Researcher: The target is the endoribonuclease YoeB: MNKVFTDIAWEDYLYWQTTDKKVLKKIHELIKDIERHGNEGLGKPEPLKYELEGLWSRRITPEHRLIYKFDDENIYILQCRGHYD

The starting design is an 85-residue minibinder: VEDFRREVRRAQRAYREAQRHGNDRRSVREFRRRLNKLLRVRLDWVVVLHKNPGLPAAIRRRIERLQEGALQLMRAFRAIPARNR

This is the structural model for those sequences.
Amino acid sequence: MNKVFTDIAWEDYLYWQTTDKKVLKKIHELIKDIERHGNEGLGKPEPLKYELEGLWSRRITPEHRLIYKFDDENIYILQCRGHYD
Amino acid sequence: VEDFRREVRRAQRAYREAQRHGNDRRSVREFRRRLNKLLRVRLDWVVVLHKNPGLPAAIRRRIERLQEGALQLMRAFRAIPARNR
């Protein structure tokens, strides 16, 4: 599947590349797991509600979430730094 | 595209309102709520751009300007101290 990073998500990714590569490795692991298992698996997948309804969250760390959706061809990553609340 | 522009303006107003109240937690939470809605709508337009490479250049540029606005609002939110969020 293609990985489509928004501008915000790409900025987050580059932040982790220079700040904490362990977090980056976790992000890679979660993306692979989404490709294999959809919305089930690693990082306590949770459907988001209210303003973010239709999107999903996976835990990167207690403080940081991977927020995403996918269709048959692509995984869309909205952000991978910070919490959504 | 007007739905995207509307949500950028609403989030901008919520940011300015938070600043006027000294970034109190209530106003910052309302800004976050508006920001979440904006990011949700923005994703729809990320999908549109990705799946429609033939969009007229003027429309593509307008969407891209709105995406930059959303990025700046996320940066503004992240600059608010954690104690206020």

Where do they meet?

Modeller: The binder's second helix lies across target strands bearing V4, K69, Y76 and L78, and reaches the target loops around L52 and Y84. Its third helix meets a target helix where I8 sits among the acidic D7, E11 and D12. All structures and binding effects here come from computation, not measurement. Each mutant is compared with the template, the best design so far.

Researcher: What does L43->K do? This leucine in binder helix 2 rests against target L55, K69 and L78.

Modeller: Predicted binding is greatly reduced. The model cannot place the mutant reliably, so its contacts are unknown. A positive charge is probably unwelcome between the target's leucines and beside its K69.

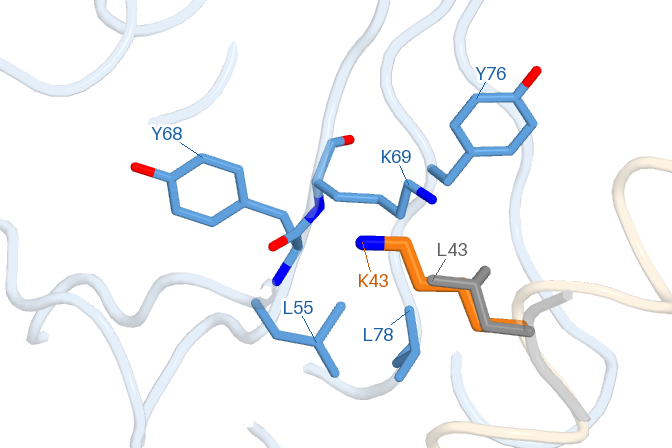
L43->K laid onto the template's pose, with the old side chain gray, the new one orange and target L55, Y68, K69, Y76 and L78 blue. Throughout, dashed lines are the polar contacts of just the one model drawn; the text goes by what most predictions agree on, which may be fewer bonds.

Researcher: Binder L39 only grazes target I8, L78 and Q79. What about L39->F?

Modeller: Predicted affinity decreases. The ring does pack against target I8 and L78, so the contacts alone don't explain the loss. It may be too bulky or rigid for the space.

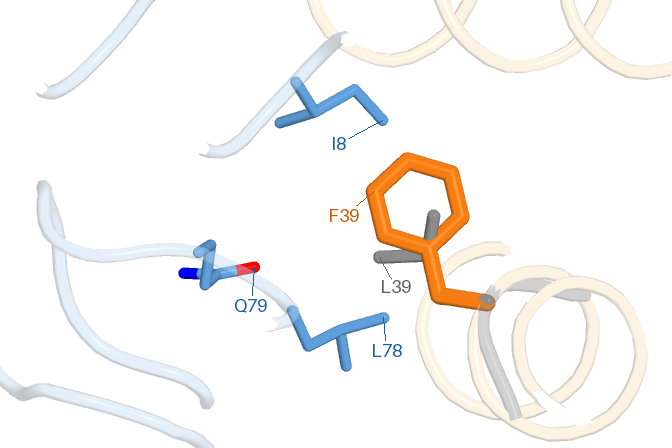
L39->F with target I8, L78 and Q79.

Researcher: In helix 3, binder R78 forms a salt bridge with target D12 and lies against the like-charged target R81, hydrogen bonding to its backbone. How does R78->Q fare?

Modeller: It is predicted to be severely damaging. Glutamine only brushes target D12, R81 and Y84, and new packing elsewhere on target E11 and Y84 doesn't compensate. It likely lacks the charge and reach this spot needs.

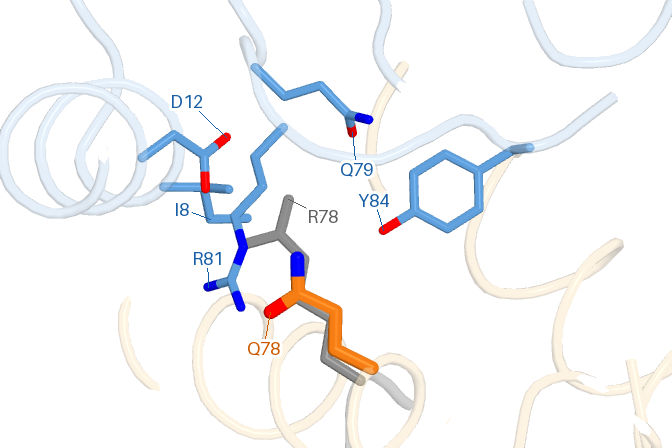
R78->Q with target D12, R81 and Y84.

Researcher: And R40->K? The binder's arginine lies on target L52 and L55 and hydrogen bonds to the backbone of target E53.

Modeller: Predicted binding is essentially unchanged, and the template keeps arginine. Lysine retains only the packing on target L55, which suggests that the backbone bond is dispensable here.

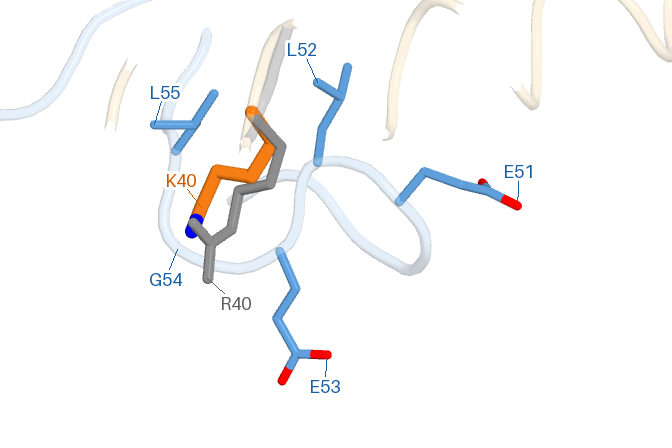
R40->K beside the target loop from E51 to L55.

Researcher: Binder V47 sits against target Y76. What happens with V47->G?

Modeller: The mutation is computed to be unfavorable. Glycine hardly reaches the ring, although binder D44 gains a salt bridge to target K69. Removing the side chain probably costs hydrophobic packing, and glycine may also loosen the helix.

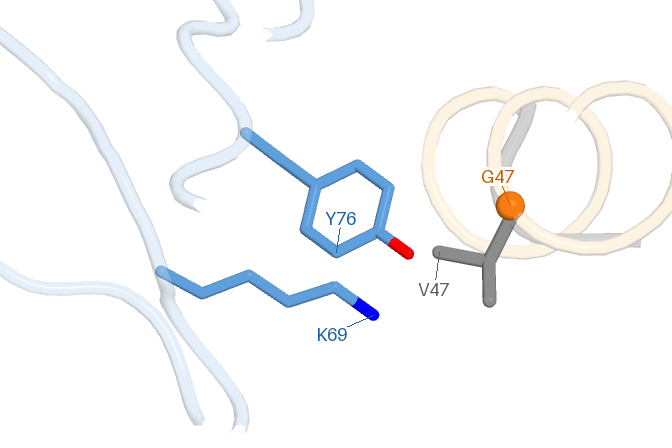
V47->G with target K69 and Y76.

Researcher: What of R32->F? This binder arginine hydrogen bonds to the backbone of target H83 and leans on target Y84.

Modeller: Predicted binding is reduced. Phenylalanine touches target Y84 and D85, but its ring cannot donate the hydrogen bond. That loss is a likely cause, and a positive charge may also suit this acidic end of the target better.

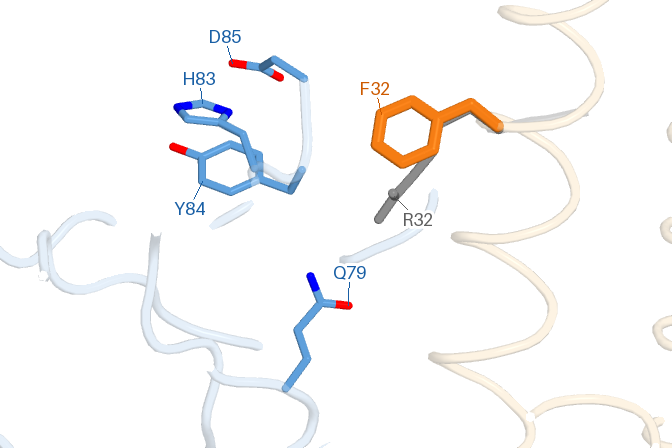
R32->F with target H83, Y84 and D85.

Researcher: Binder G69, in helix 3, makes no lasting contact with the target. Does G69->Q matter?

Modeller: It is predicted to be tolerated, without a clear gain, so glycine stays. Glutamine doesn't engage the target either, and its greater preference for helices brings no evident benefit.

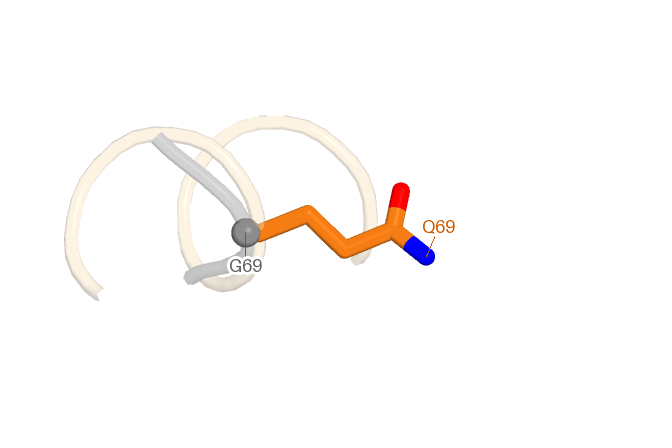
G69->Q, with no target residue near enough to draw.

Researcher: How about L71->I, where the binder's leucine covers target D7 and I8?

Modeller: By the model, this mutant is less likely to bind. Isoleucine touches the same residues, so the contacts leave the result unexplained. Branching next to the backbone may fit the helix or the surface less well.

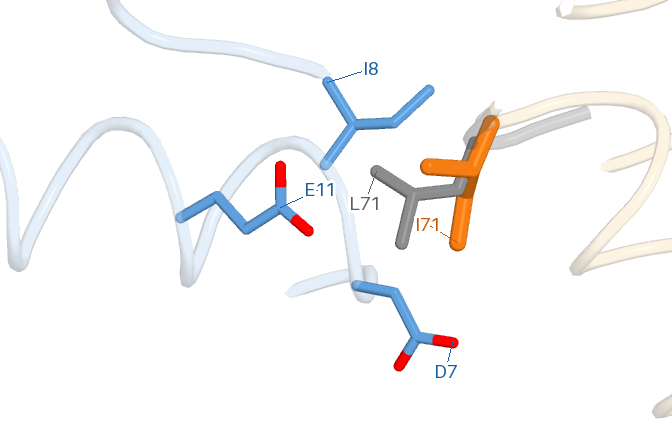
L71->I with target D7, I8 and E11.

Researcher: Binder R75 makes a salt bridge with target E11. What follows from R75->Y?

Modeller: There is a decrease in predicted affinity. Tyrosine rests on target E11 and hydrogen bonds to it, while binder D44 pairs with target K69. A neutral hydrogen bond seems a poor substitute for a charge pair on this acidic helix.

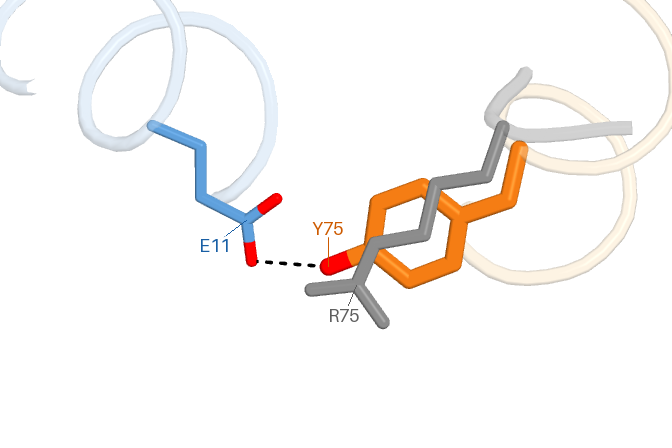
R75->Y with target E11.

Researcher: Binder N36 touches target L52 and hydrogen bonds to the backbone of target Y84. What does N36->F give?

Modeller: It is predicted to be damaging. The ring contacts target L52 and Y84, and binder D44 again pairs with target K69, but the backbone bond is gone. The extra packing apparently cannot replace it.

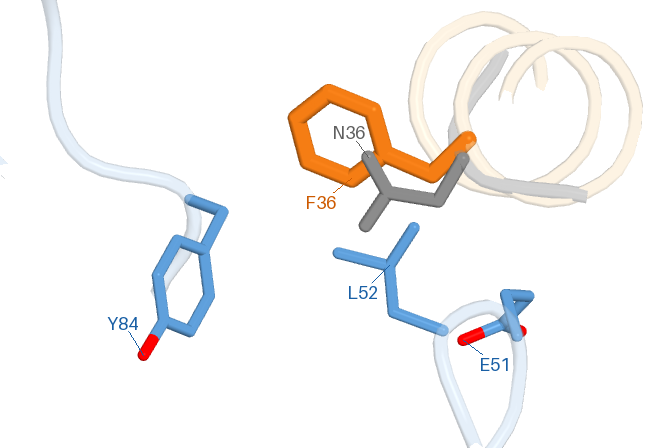
N36->F with target E51, L52 and Y84.

Researcher: And N36->Y, replacing that same asparagine between target L52 and Y84?

Modeller: Predicted binding is reduced here too. Tyrosine lies against target L52, Q79 and Y84 and hydrogen bonds to that glutamine. Binder L39 gains packing on target I8, while binder R32 loses its packing on target Y84. A bond to a different partner doesn't seem to make up for the original.

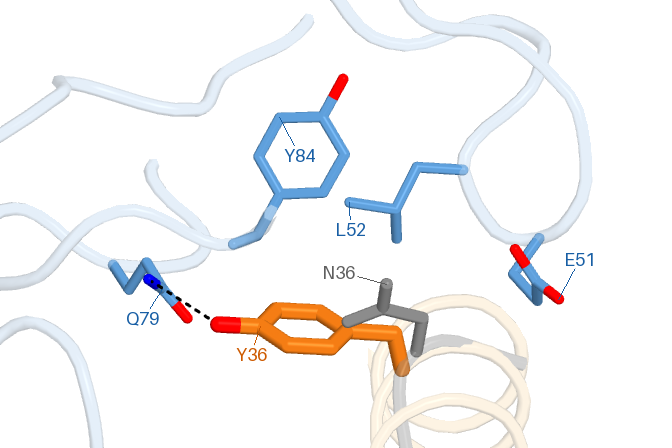
N36->Y with target E51, L52, Q79 and Y84.

Researcher: What about N36->I, an aliphatic side chain in that spot?

Modeller: This is computed to be unfavorable as well. Isoleucine meets target E51, L52 and Y84. Binder R33 loses its salt bridge and packing with target E51, and binder R40 leaves target L52 and bonds to that glutamate's backbone. Each replacement gives up the bond to the target's Y84 backbone, making that the likeliest common cause.

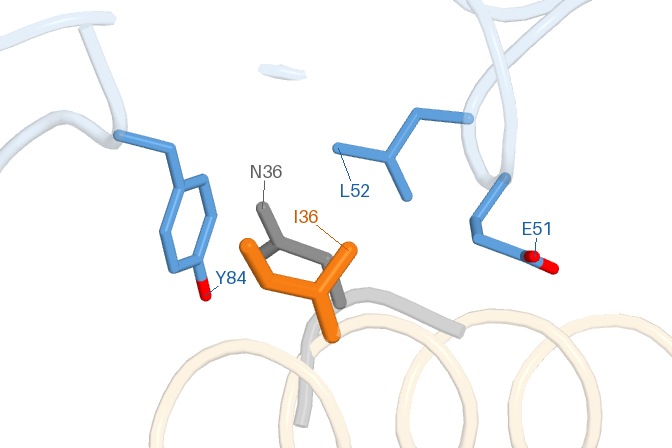
N36->I with target E51, L52 and Y84.

Researcher: Returning to binder L43, against target L55, K69 and L78, how does L43->M fare?

Modeller: Predicted affinity increases, and this mutant becomes the template. Methionine keeps target K69 and L78 and trades target L55 for Y76, while binder V46 now reaches target T6. A flexible, uncharged chain probably settles onto the strands better than leucine, without the charge that lysine brings.

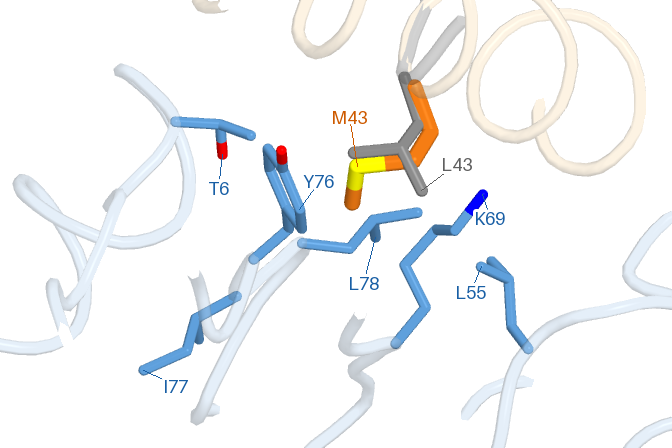
L43->M with target T6, L55, K69, Y76, I77 and L78.

Researcher: In this template, binder R78 still pairs with target D12 and bonds to the backbone of target R81. What does R78->Y do?

Modeller: Predicted affinity decreases sharply. Tyrosine keeps the backbone bond but not the salt bridge. Binder R32 also loses hydrogen bonds to the backbone of target H83 and Y84, as does binder R42 to target T6. Since glutamine also forfeits the pairing with target D12, that charge pair looks central.

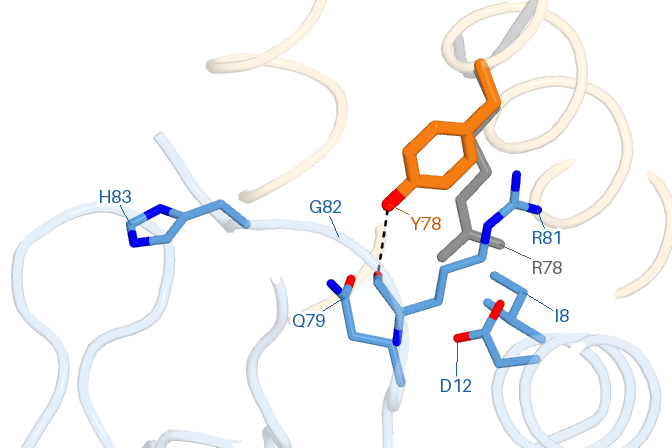
R78->Y with target D12, R81 and H83.

Researcher: Binder F4, in helix 1, has no stable contact with the target. What about F4->L?

Modeller: It is predicted to be advantageous, so it joins M43 in the template. Leucine doesn't engage the target either, and binder R42 stops packing on target T6. The contacts don't account for the gain, which might come from how the binder's own helices fit together.

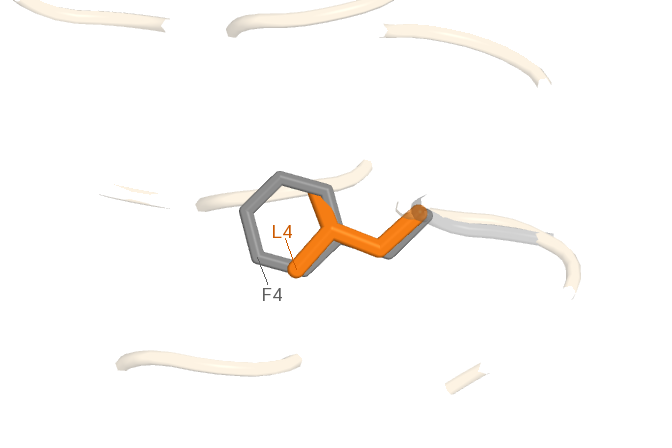
F4->L, with no target residue close enough to show.

Researcher: And P56->A, at a binder loop position with no regular target partner?

Modeller: Predicted binding stays about the same, and proline remains. Alanine finds no partner either, and the loop apparently doesn't depend on proline's rigidity.

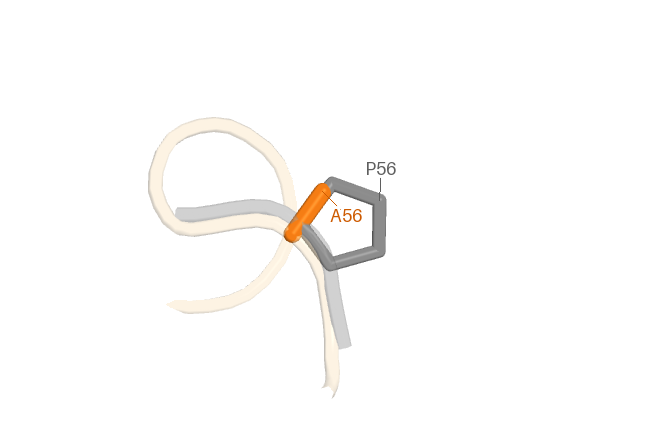
P56->A, with no target residue in drawing range.

Researcher: Binder W45 is on helix 2 but makes no persistent target contact. How does W45->Y compare?

Modeller: The swap is computed to be neutral and isn't carried forward. Tyrosine also stays off the target. Binder R40 is no longer close to the like-charged target K69, with no evident benefit.

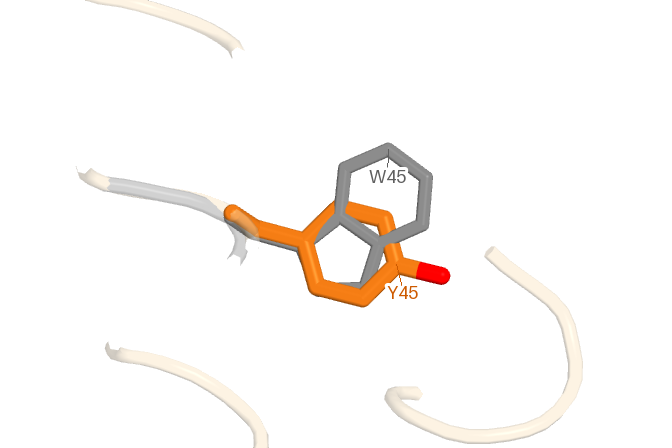
W45->Y, with no target residue near enough to appear.

Researcher: Binder R42 forms a salt bridge with target D7. What happens with R42->A?

Modeller: Predicted binding is improved, and the mutation enters the template. Alanine has no lasting target contact, but binder M43 now also touches target I77, while binder R40 loses packing on target E51. Removing the long side chain may let helix 2 sit better on the strands, outweighing the lost salt bridge.

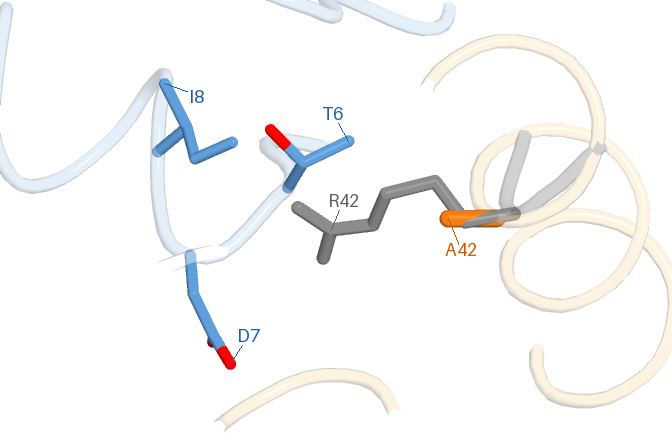
R42->A with target T6, D7 and I8.

Researcher: Which design is best overall?

Modeller: The one carrying F4->L/R42->A/L43->M. By the model it is far more likely to bind than the start, and its interface is confidently predicted. Its sequence is: VEDLRREVRRAQRAYREAQRHGNDRRSVREFRRRLNKLLRVAMDWVVVLHKNPGLPAAIRRRIERLQEGALQLMRAFRAIPARNR

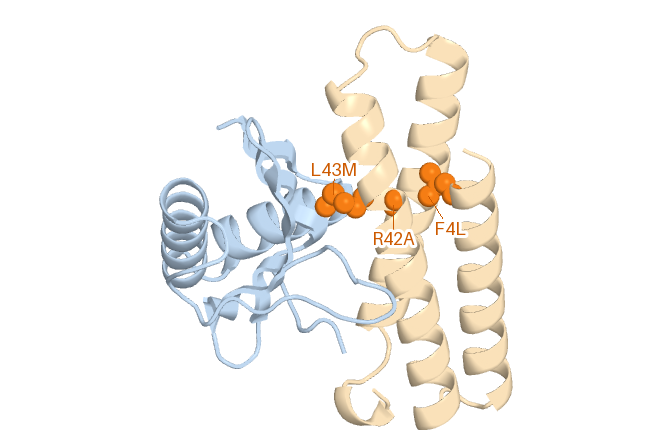
The final complex, with the target pale blue, the binder pale orange and the side chains of F4->L/R42->A/L43->M as orange spheres.

Researcher: So what does this target want from a binder?

Modeller: The predictions favor a hydrophobic center fitted closely to the target's strands. Methionine does best of the residues tried at binder position 43, where it finally touches target T6, K69, Y76, I77 and L78. Binder V47 covers target Y76, while binder L39 and L71 meet target L78 and I8 respectively. Shape seems to matter more than added bulk.

Around that center, they favor particular polar partners. Binder R78 above all, and also R75, supply positive charge to target D12 and E11. Binder R32 and N36 hydrogen bond to the target backbone at H83 and Y84. Not every polar contact is needed, though: binder position 40 accepts lysine, and position 42 does better with alanine than with a salt-bridging arginine. Away from the interface, leucine is preferred at binder position 4, while the mutations tried at 45, 56 and 69 make little difference.

The predictions argue most strongly against lysine at binder position 43 and neutral replacements at 78. They also disfavor glycine at 47, phenylalanine at 39, isoleucine at 71, and trading the polar side chains at 32, 36 or 75 for aromatic or hydrophobic ones.